Target, the ATP-dependent DNA ligase LigD from the Bacteroidota/Chlorobiota group, possibly a single domain of it: MDDVNLNITNPDKLYWPESGYTKYDMLDYYIKMSDIILPYLLDRPESLHRHPNGINGQSFYQKDHEHLPNWIETHAIHSKSSKKEINYLLCQKEATLLYLNNLGCIELHPWHSTIFHLDNPDYAIIDLDPSDNNTFEQVIETALAVKEVLQQAGIDGYCKTSGASGMHIYLPMGGKYTYEEARDFTKLLCYYTQEKLPKLTTMERMLKKRGPKIYLDYLQNRKGQTIVAPYSLRPQLNATVSMPLHWSEVKSGLKITDYTIETVPNIMAKRKDLFKGVLGQSIDMGKAIEQLNNL

Starting design, an 82-residue minibinder: MSFEELLARLQERFGREGFRFTRDDIRFLRWIYRLARMSITDDDERLSFFIRLVELMRRSDDDDDDDDDEDDEEYRERRRRR

Here is the predicted structure of the unmutated complex.
Amino acid sequence: MDDVNLNITNPDKLYWPESGYTKYDMLDYYIKMSDIILPYLLDRPESLHRHPNGINGQSFYQKDHEHLPNWIETHAIHSKSSKKEINYLLCQKEATLLYLNNLGCIELHPWHSTIFHLDNPDYAIIDLDPSDNNTFEQVIETALAVKEVLQQAGIDGYCKTSGASGMHIYLPMGGKYTYEEARDFTKLLCYYTQEKLPKLTTMERMLKKRGPKIYLDYLQNRKGQTIVAPYSLRPQLNATVSMPLHWSEVKSGLKITDYTIETVPNIMAKRKDLFKGVLGQSIDMGKAIEQLNNL
Amino acid sequence: MSFEELLARLQERFGREGFRFTRDDIRFLRWIYRLARMSITDDDERLSFFIRLVELMRRSDDDDDDDDDEDDEEYRERRRRR
Repeated sequence: MDDVNLNITNPDKLYWPESGYTKYDMLDYYIKMSDIILPYLLDRPESLHRHPNGINGQSFYQKDHEHLPNWIETHAIHSKSSKKEINYLLCQKEATLLYLNNLGCIELHPWHSTIFHLDNPDYAIIDLDPSDNNTFEQVIETALAVKEVLQQAGIDGYCKTSGASGMHIYLPMGGKYTYEEARDFTKLLCYYTQEKLPKLTTMERMLKKRGPKIYLDYLQNRKGQTIVAPYSLRPQLNATVSMPLHWSEVKSGLKITDYTIETVPNIMAKRKDLFKGVLGQSIDMGKAIEQLNNL
Repeated sequence: MSFEELLARLQERFGREGFRFTRDDIRFLRWIYRLARMSITDDDERLSFFIRLVELMRRSDDDDDDDDDEDDEEYRERRRRR
């Protein structure tokens, strides 16, 4: 029985000064969207990225918590990289989501896995990461090449805009594979994608070696790594959203700025969450290998 | 054909062209082999699949030896660019 004591501070503070959106506007967005977003946060360690003074102010990261209200659920996890126990916050309900927003969390960063299966992600992600010299039309072209590879492998994938400059493509894993297996399978799919677009894409991790190519990033499929949650706001000039899309919407003319703090609640009032399939389903890697062999 | 036999054939074929398999390449190929031996039962077909895969790997400017030891610092760098 949780006694929720949520004291919202500074609701009129500008979080997006150029666009005029306040902390209150951010809270209002997440209130409207909480039922849609919460399934993607439930039972997952959250990595906080806090912007207490909005998008133009200083920001910092927080994973470990010592002094949370007693109604906020946490889970301690041993971190190999920091060689200590980290007490992660779990965003289990709307009140916790608004608590995070009140701390300046514009974006939400859940693990790919739940606390019940920490080493076995529910999904793997291909992150399409453009260089400064790439256009979003080129990101669209790359996403469609990934779709073609997924179709050839007999895989249903799910896509969303990043809300910044790229796109994210999700592969349901259903908790049946380790992070290493998910990463390696995603790496395999990236090789086939690069073959289709060798001049536009790269698998080169080093920023200075990439050139004007879209990086096919499969490396975020590691325990403790995060990608911004579906429907999360971004600390971007137009208060853009990381927006799940039908593949039919991934076409020339698509813009990241079509999906913002203002437009997404209205869109989602009228359509079902198509992205739910990333949770609870799993690809069959063996069948995918068989299908790819037929190419 | 065992993975060790498959790897030896791949090393001979691509070693003549100057391609050297890193430890991570071998780990990756071994994992794919475990899936492929159940999905592609013919030895010649499976060898052809792996030859194709190594050709894709060779054409990539992939720097695989850094991937397994990434930490929270590198994680933060990547998040900033998204």

The site centers on two helical stretches of the target, E180 to E195 and M285 to N293. The binder's second and third helices cover them with F28, W31, I32, L35, F49, L53 and L56. At the rim, binder D24, R27 and R52 form salt bridges with target K187, E180/D184 and E195, respectively. An acidic loop and an arginine-rich final helix make up the binder's tail. All structures and binding outcomes here are computational estimates, and none has been measured. Each mutant is built on the best design so far and compared with it.

F49Y/D64E is predicted to weaken binding greatly. Binder F49 rests against target I289, L292 and N293, whereas tyrosine keeps only N293 and the binder moves on the target. The added hydroxyl may be hard to accommodate beside aliphatic side chains. In the acidic loop, E64 approaches target E204, a possible repulsion, so either substitution could contribute. The starting design stays.

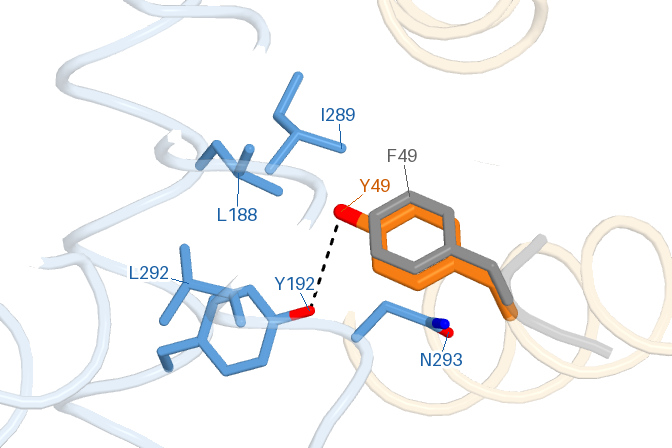
F49Y near target I289, L292 and N293, with the old side chain gray, the new one orange and target residues blue. Throughout, dashed lines are the polar contacts of just the one model drawn; the text counts only contacts that most of the models share.

With L35A/R76Y in place, the model has the binder holding the target less well. Binder L35, in the second helix, covers target M285 and I289, while alanine only grazes G286 and I289. In the tail, Y76 reaches target Q225, where arginine had no lasting partner. The thinner hydrophobic cover is the likelier cost, and neither substitution is kept.

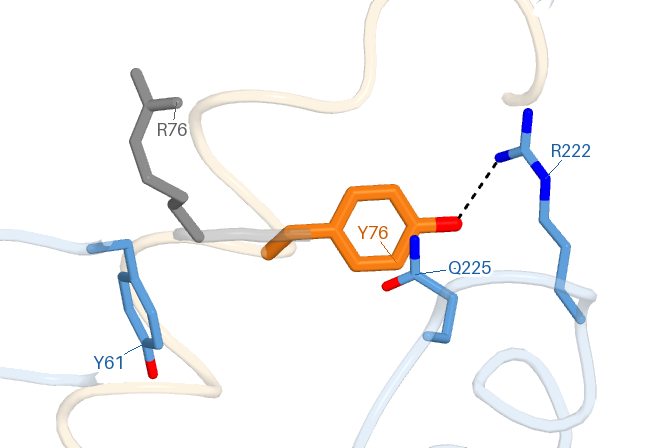
R76Y with target Y61, R222 and Q225.

My reading of the prediction is that S39V/D67N strengthens binding. Binder S39, at the end of the second helix, hydrogen bonds to the backbone of target G286 and lies against G286, I289 and E290. Valine gives up the bond but keeps these neighbors as the binder repositions, and its methyl groups may suit I289 better than a hydroxyl does. Loop position 67 merely goes from brushing target R205 to brushing M206. Valine is the more plausible cause, though untested alone. This mutant becomes the best design so far.

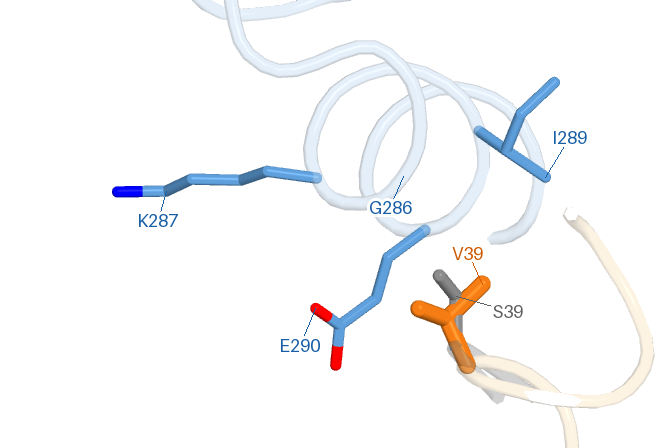
S39V with target G286, I289 and E290.

Relative to that design, A36F/D66W seems to disfavor the modelled complex strongly. Binder A36 just reaches target I289. Phenylalanine presses against I289 and N293, but binder V39 and F49 lose I289, and F49 also loses L292, which suggests crowding. In the loop, W66 trades a faint contact with target K209 for R205, L219 and R222. These new contacts evidently do not compensate, and the mutant is dropped.

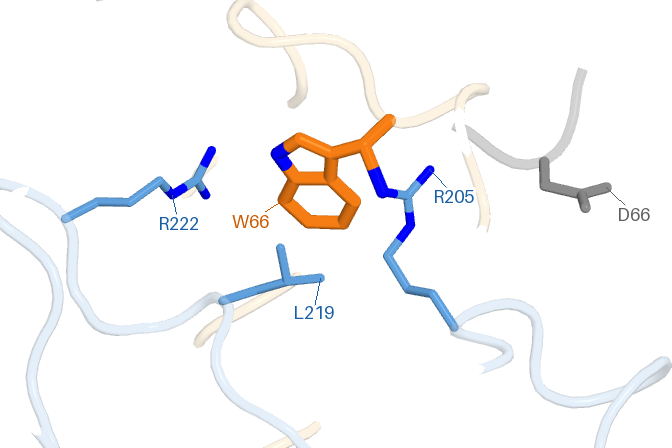
D66W with target R205, L219 and R222, the old binder superimposed on the new pose.

F49N/D71M sharply weakens predicted binding. The small, polar asparagine retains target N293 but leaves I289 and L292, and binder I32 comes away from target L188. M71 settles against target R205 and M206, where aspartate only skimmed M206. As with tyrosine, poorer coverage of the hydrophobic patch is the likely problem. Both substitutions are discarded.

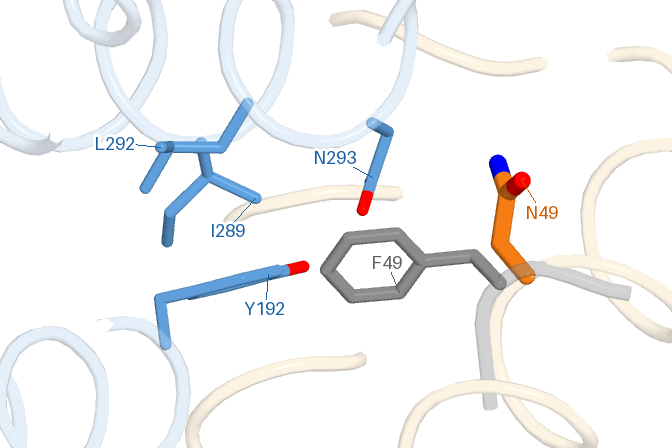
F49N with target Y192, I289, L292 and N293.

With E45Y/R82K, the binder is expected to bind worse. Binder E45, in the third helix, hydrogen bonds to target N293, which tyrosine hardly reaches. At the C terminus, lysine preserves the hydrogen bonds of R82 to target S165 and R234 but loses its salt bridge to D129. Both substitutions remove a polar interaction, so this mutant cannot separate them. Neither is retained.

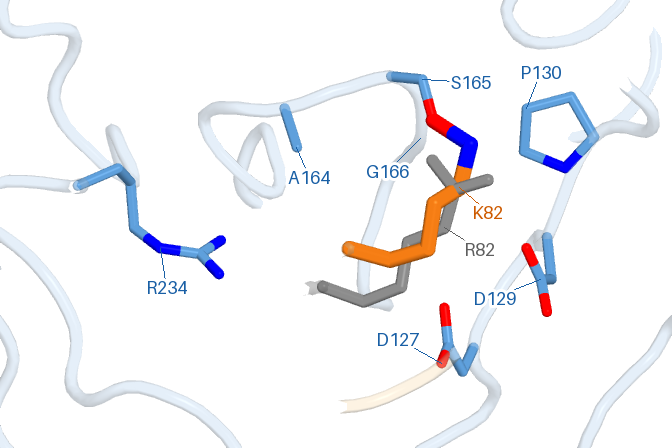
R82K with target D129, S165 and R234.

I take the prediction to mean that D66Q/R81W leaves binding about the same. Q66 loses the slight contact with target K209. Binder R81 only skirts target A164, R234 and Q236, whereas tryptophan lies against target H49, Y61 and H109 and hydrogen bonds to H49 and R234. The contacts do not explain why this brings no gain, and the best design so far stands.

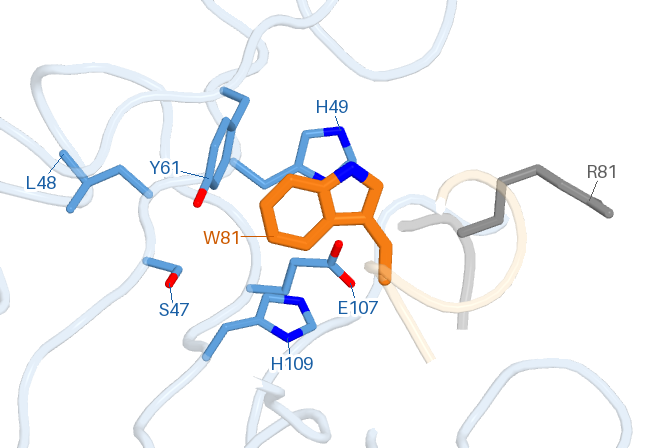
R81W with target H49, Y61 and H109, the old binder superimposed on the new pose.

Against the best design so far, D68N/D71L seems to leave the computed association essentially unaffected. Both loop aspartates sit at the fringe of target M206. Their neutral replacements contact it more fully, and L71 adds target K208, but binder D72 loses its salt bridge to target R205. These changes may cancel or simply matter little. The pair is not carried forward.

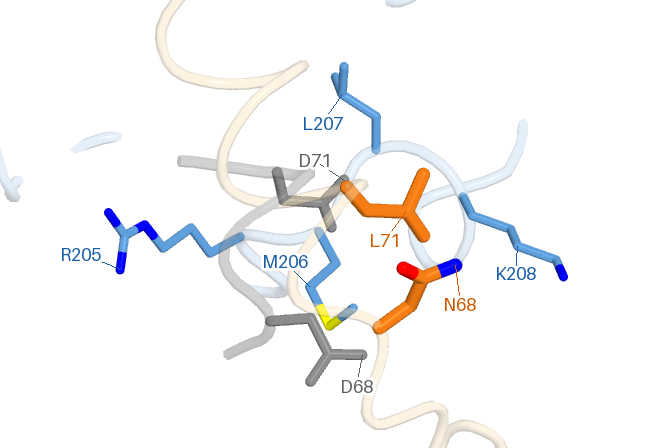
D68N/D71L with target R205, M206 and K208.

R27Y/F49H is predicted to weaken binding severely. Tyrosine gives up the salt bridges of binder R27 to target E180 and D184, and the nearby bridge from binder D24 to target K187 also goes. Histidine at 49 hydrogen bonds to target N293 but misses I289 and L292, so a polar ring appears to be a poor replacement for phenylalanine. Both ends of the helical interface suffer, and the mutant is set aside.

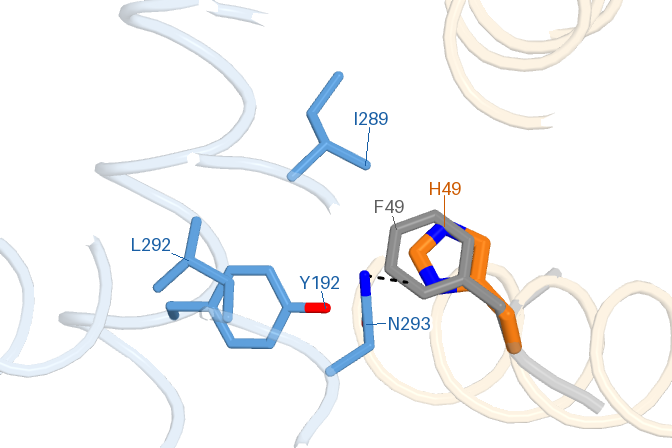
F49H with target I289, L292 and N293.

With R78H/R82Q in place, the binder plausibly binds about as well, going by the model. Both tail arginines form salt bridges with target D129, and both bridges disappear. H78 hydrogen bonds to D129 instead, stays against target L207 and removes a like-charge pairing with R210. Q82 keeps the bonds to target S165 and R234. The bridges thus look dispensable, which casts suspicion on E45Y in the earlier E45Y/R82K. The arginines stay for now.

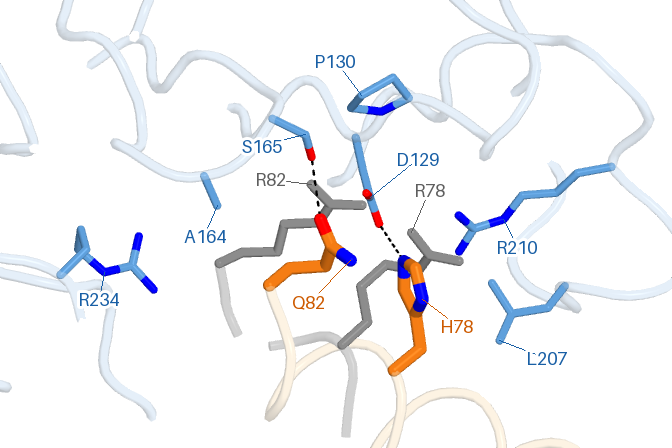
R78H/R82Q with target D129, S165, L207 and R234.

My interpretation is that D65R/E74L leaves predicted binding roughly unchanged. In the loop, R65 grazes target Y191, where aspartate had no regular partner. L74, in the final helix, loses the glutamate's contact with target L207, while binder D61 gains hydrogen bonds to target Q194 and T202. The tail seems able to exchange contacts at little cost, and neither substitution is adopted.

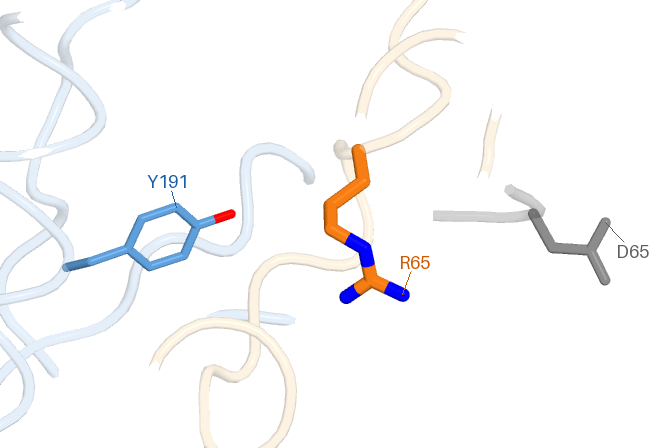
D65R with target Y191, the old binder superimposed on the new pose.

Compared with the best design so far, F49Q/R82N seems to disfavor complex formation heavily in the model. Glutamine hydrogen bonds to the backbone of target N293 but abandons I289 and L292. N82 replaces the salt bridge to target D129 with a web of hydrogen bonds that includes D127, S162 and S165. Since another amide at 82 was tolerated, F49Q is the probable cause, and the terminal bonds do not rescue it. The mutant is dropped.

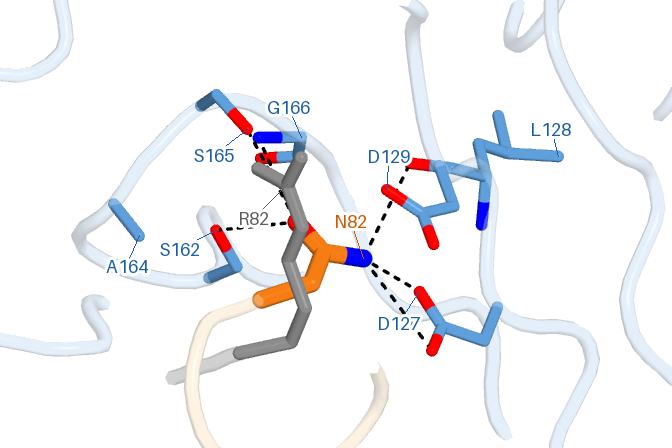
R82N with target D127, D129, S162 and S165.

F28Y/R82D has no appreciable effect on predicted binding. Binder F28 lies among target D184, K187, L188 and Y191. Tyrosine occupies much the same place and hydrogen bonds to the backbone of D184 and L188, which may explain why a hydroxyl is tolerated here. D82 puts negative charge beside target D127 and D129, yet makes backbone hydrogen bonds with S162 and R234. Even charge reversal seems acceptable at the terminus, but the pair is not kept.

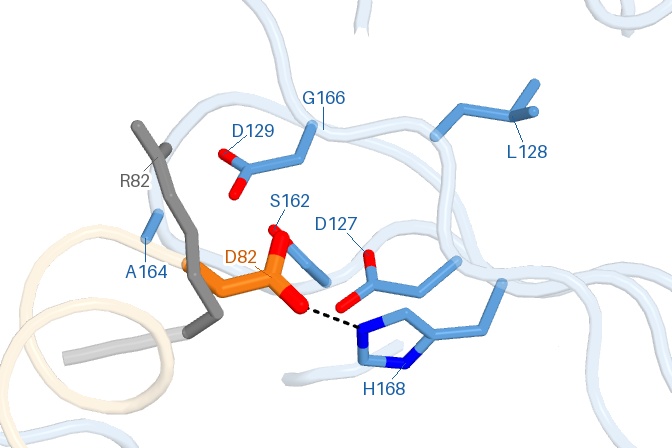
R82D with target D127, D129 and S162.

With R52Y/D66E, the binder is expected to bind much as before. In the third helix, Y52 exchanges a salt bridge to target E195 for contact with Y192, perhaps an even trade. E66 loses the faint contact with target K209. Binder V39 also loses target I289 and binder F49 loses L292, a warning that no single one of these contacts predicts the outcome. The best design so far is unchanged.

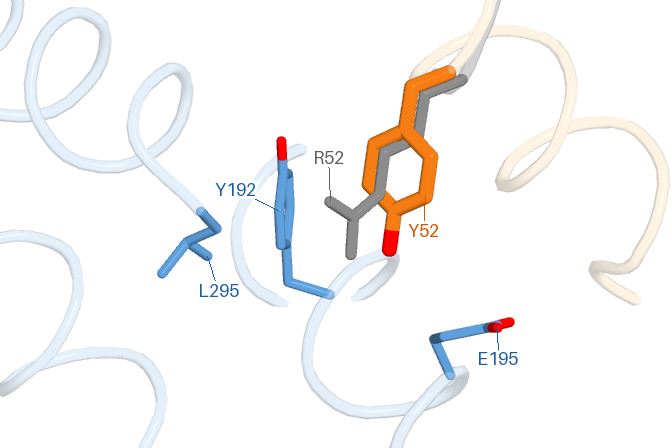
R52Y with target Y192 and E195.

My reading is that F28I/F49W weakens modelled binding drastically. Isoleucine keeps only target K187 from the neighbors of F28, losing D184, L188 and Y191. Tryptophan holds target I289 and N293 and hydrogen bonds to Y192, but misses L292. The branched side chain probably covers too little, and the larger ring may fit poorly, though their shares are unknown. Both phenylalanines stay.

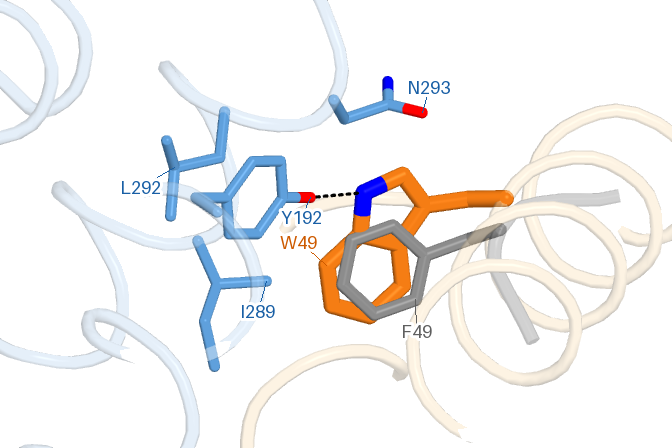
F49W with target Y192, I289, L292 and N293.

Relative to the best design so far, W31R/E45R seems to disfavor the predicted complex. Binder W31 spans target E181, D184, F185 and M285. Arginine leaves the hydrophobic F185 and M285 and forms a salt bridge with D184, while binder R27 loses its bridges to E180 and D184, perhaps through competition. R45 shifts its hydrogen bond from target N293 to N294. Either change could be costly, and neither is kept.

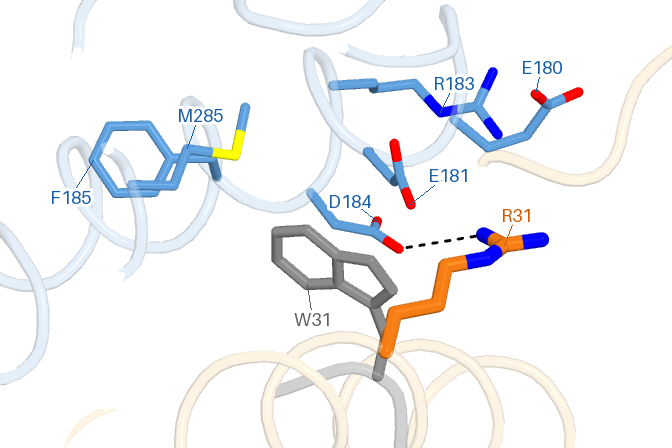
W31R with target E180, D184, F185 and M285.

W31F/R82T improves predicted binding. Phenylalanine keeps the tryptophan's contacts with target E181, D184, F185 and M285. Threonine gives up the arginine's interactions with target D129, S165 and R234 for a backbone hydrogen bond to S162. The contacts do not explain the gain. The smaller ring may fit more comfortably, but neither substitution is tested alone. Both are carried forward.

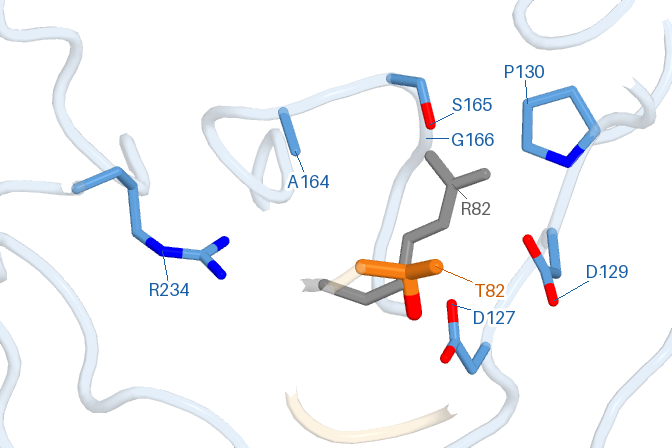
R82T with target D129, S165 and R234.

The best design overall carries W31F/S39V/D67N/R82T, has a confidently modelled interface and is predicted to bind better than the start: MSFEELLARLQERFGREGFRFTRDDIRFLRFIYRLARMVITDDDERLSFFIRLVELMRRSDDDDDDNDDEDDEEYRERRRRT

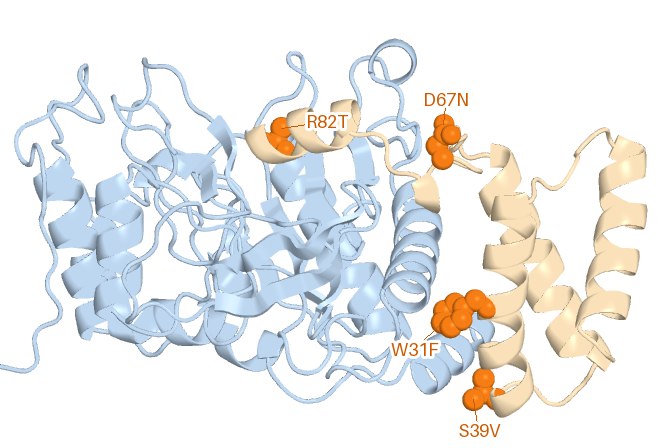
The final complex, with the target pale blue, the binder pale orange and the side chains that differ from the start as orange spheres.

The predictions favor close hydrophobic coverage of the target's two helical stretches. The firmest preference is phenylalanine at binder position 49, against target I289, L292 and N293. Every mutant with tyrosine, asparagine, histidine, glutamine or tryptophan there fares far worse, although each carries a second substitution. Position 28 appears to need an aromatic ring, phenylalanine or tyrosine, beside target K187 and Y191. Position 31 also favors a ring, over target F185 and M285, with phenylalanine in the best design. Leucine at 35 and valine at 39 suit the surface around target I289.

At the rim, the predictions support keeping binder R27 near target D184 and binder E45 on target N293, while position 52 accepts arginine or tyrosine. They argue against bulk at 36, alanine at 35, isoleucine at 28 and arginine at 31, all on the evidence of paired substitutions. The acidic loop and C terminus tolerate varied chemistry, and added contacts there do not appear to make up for a poorer fit between the helices.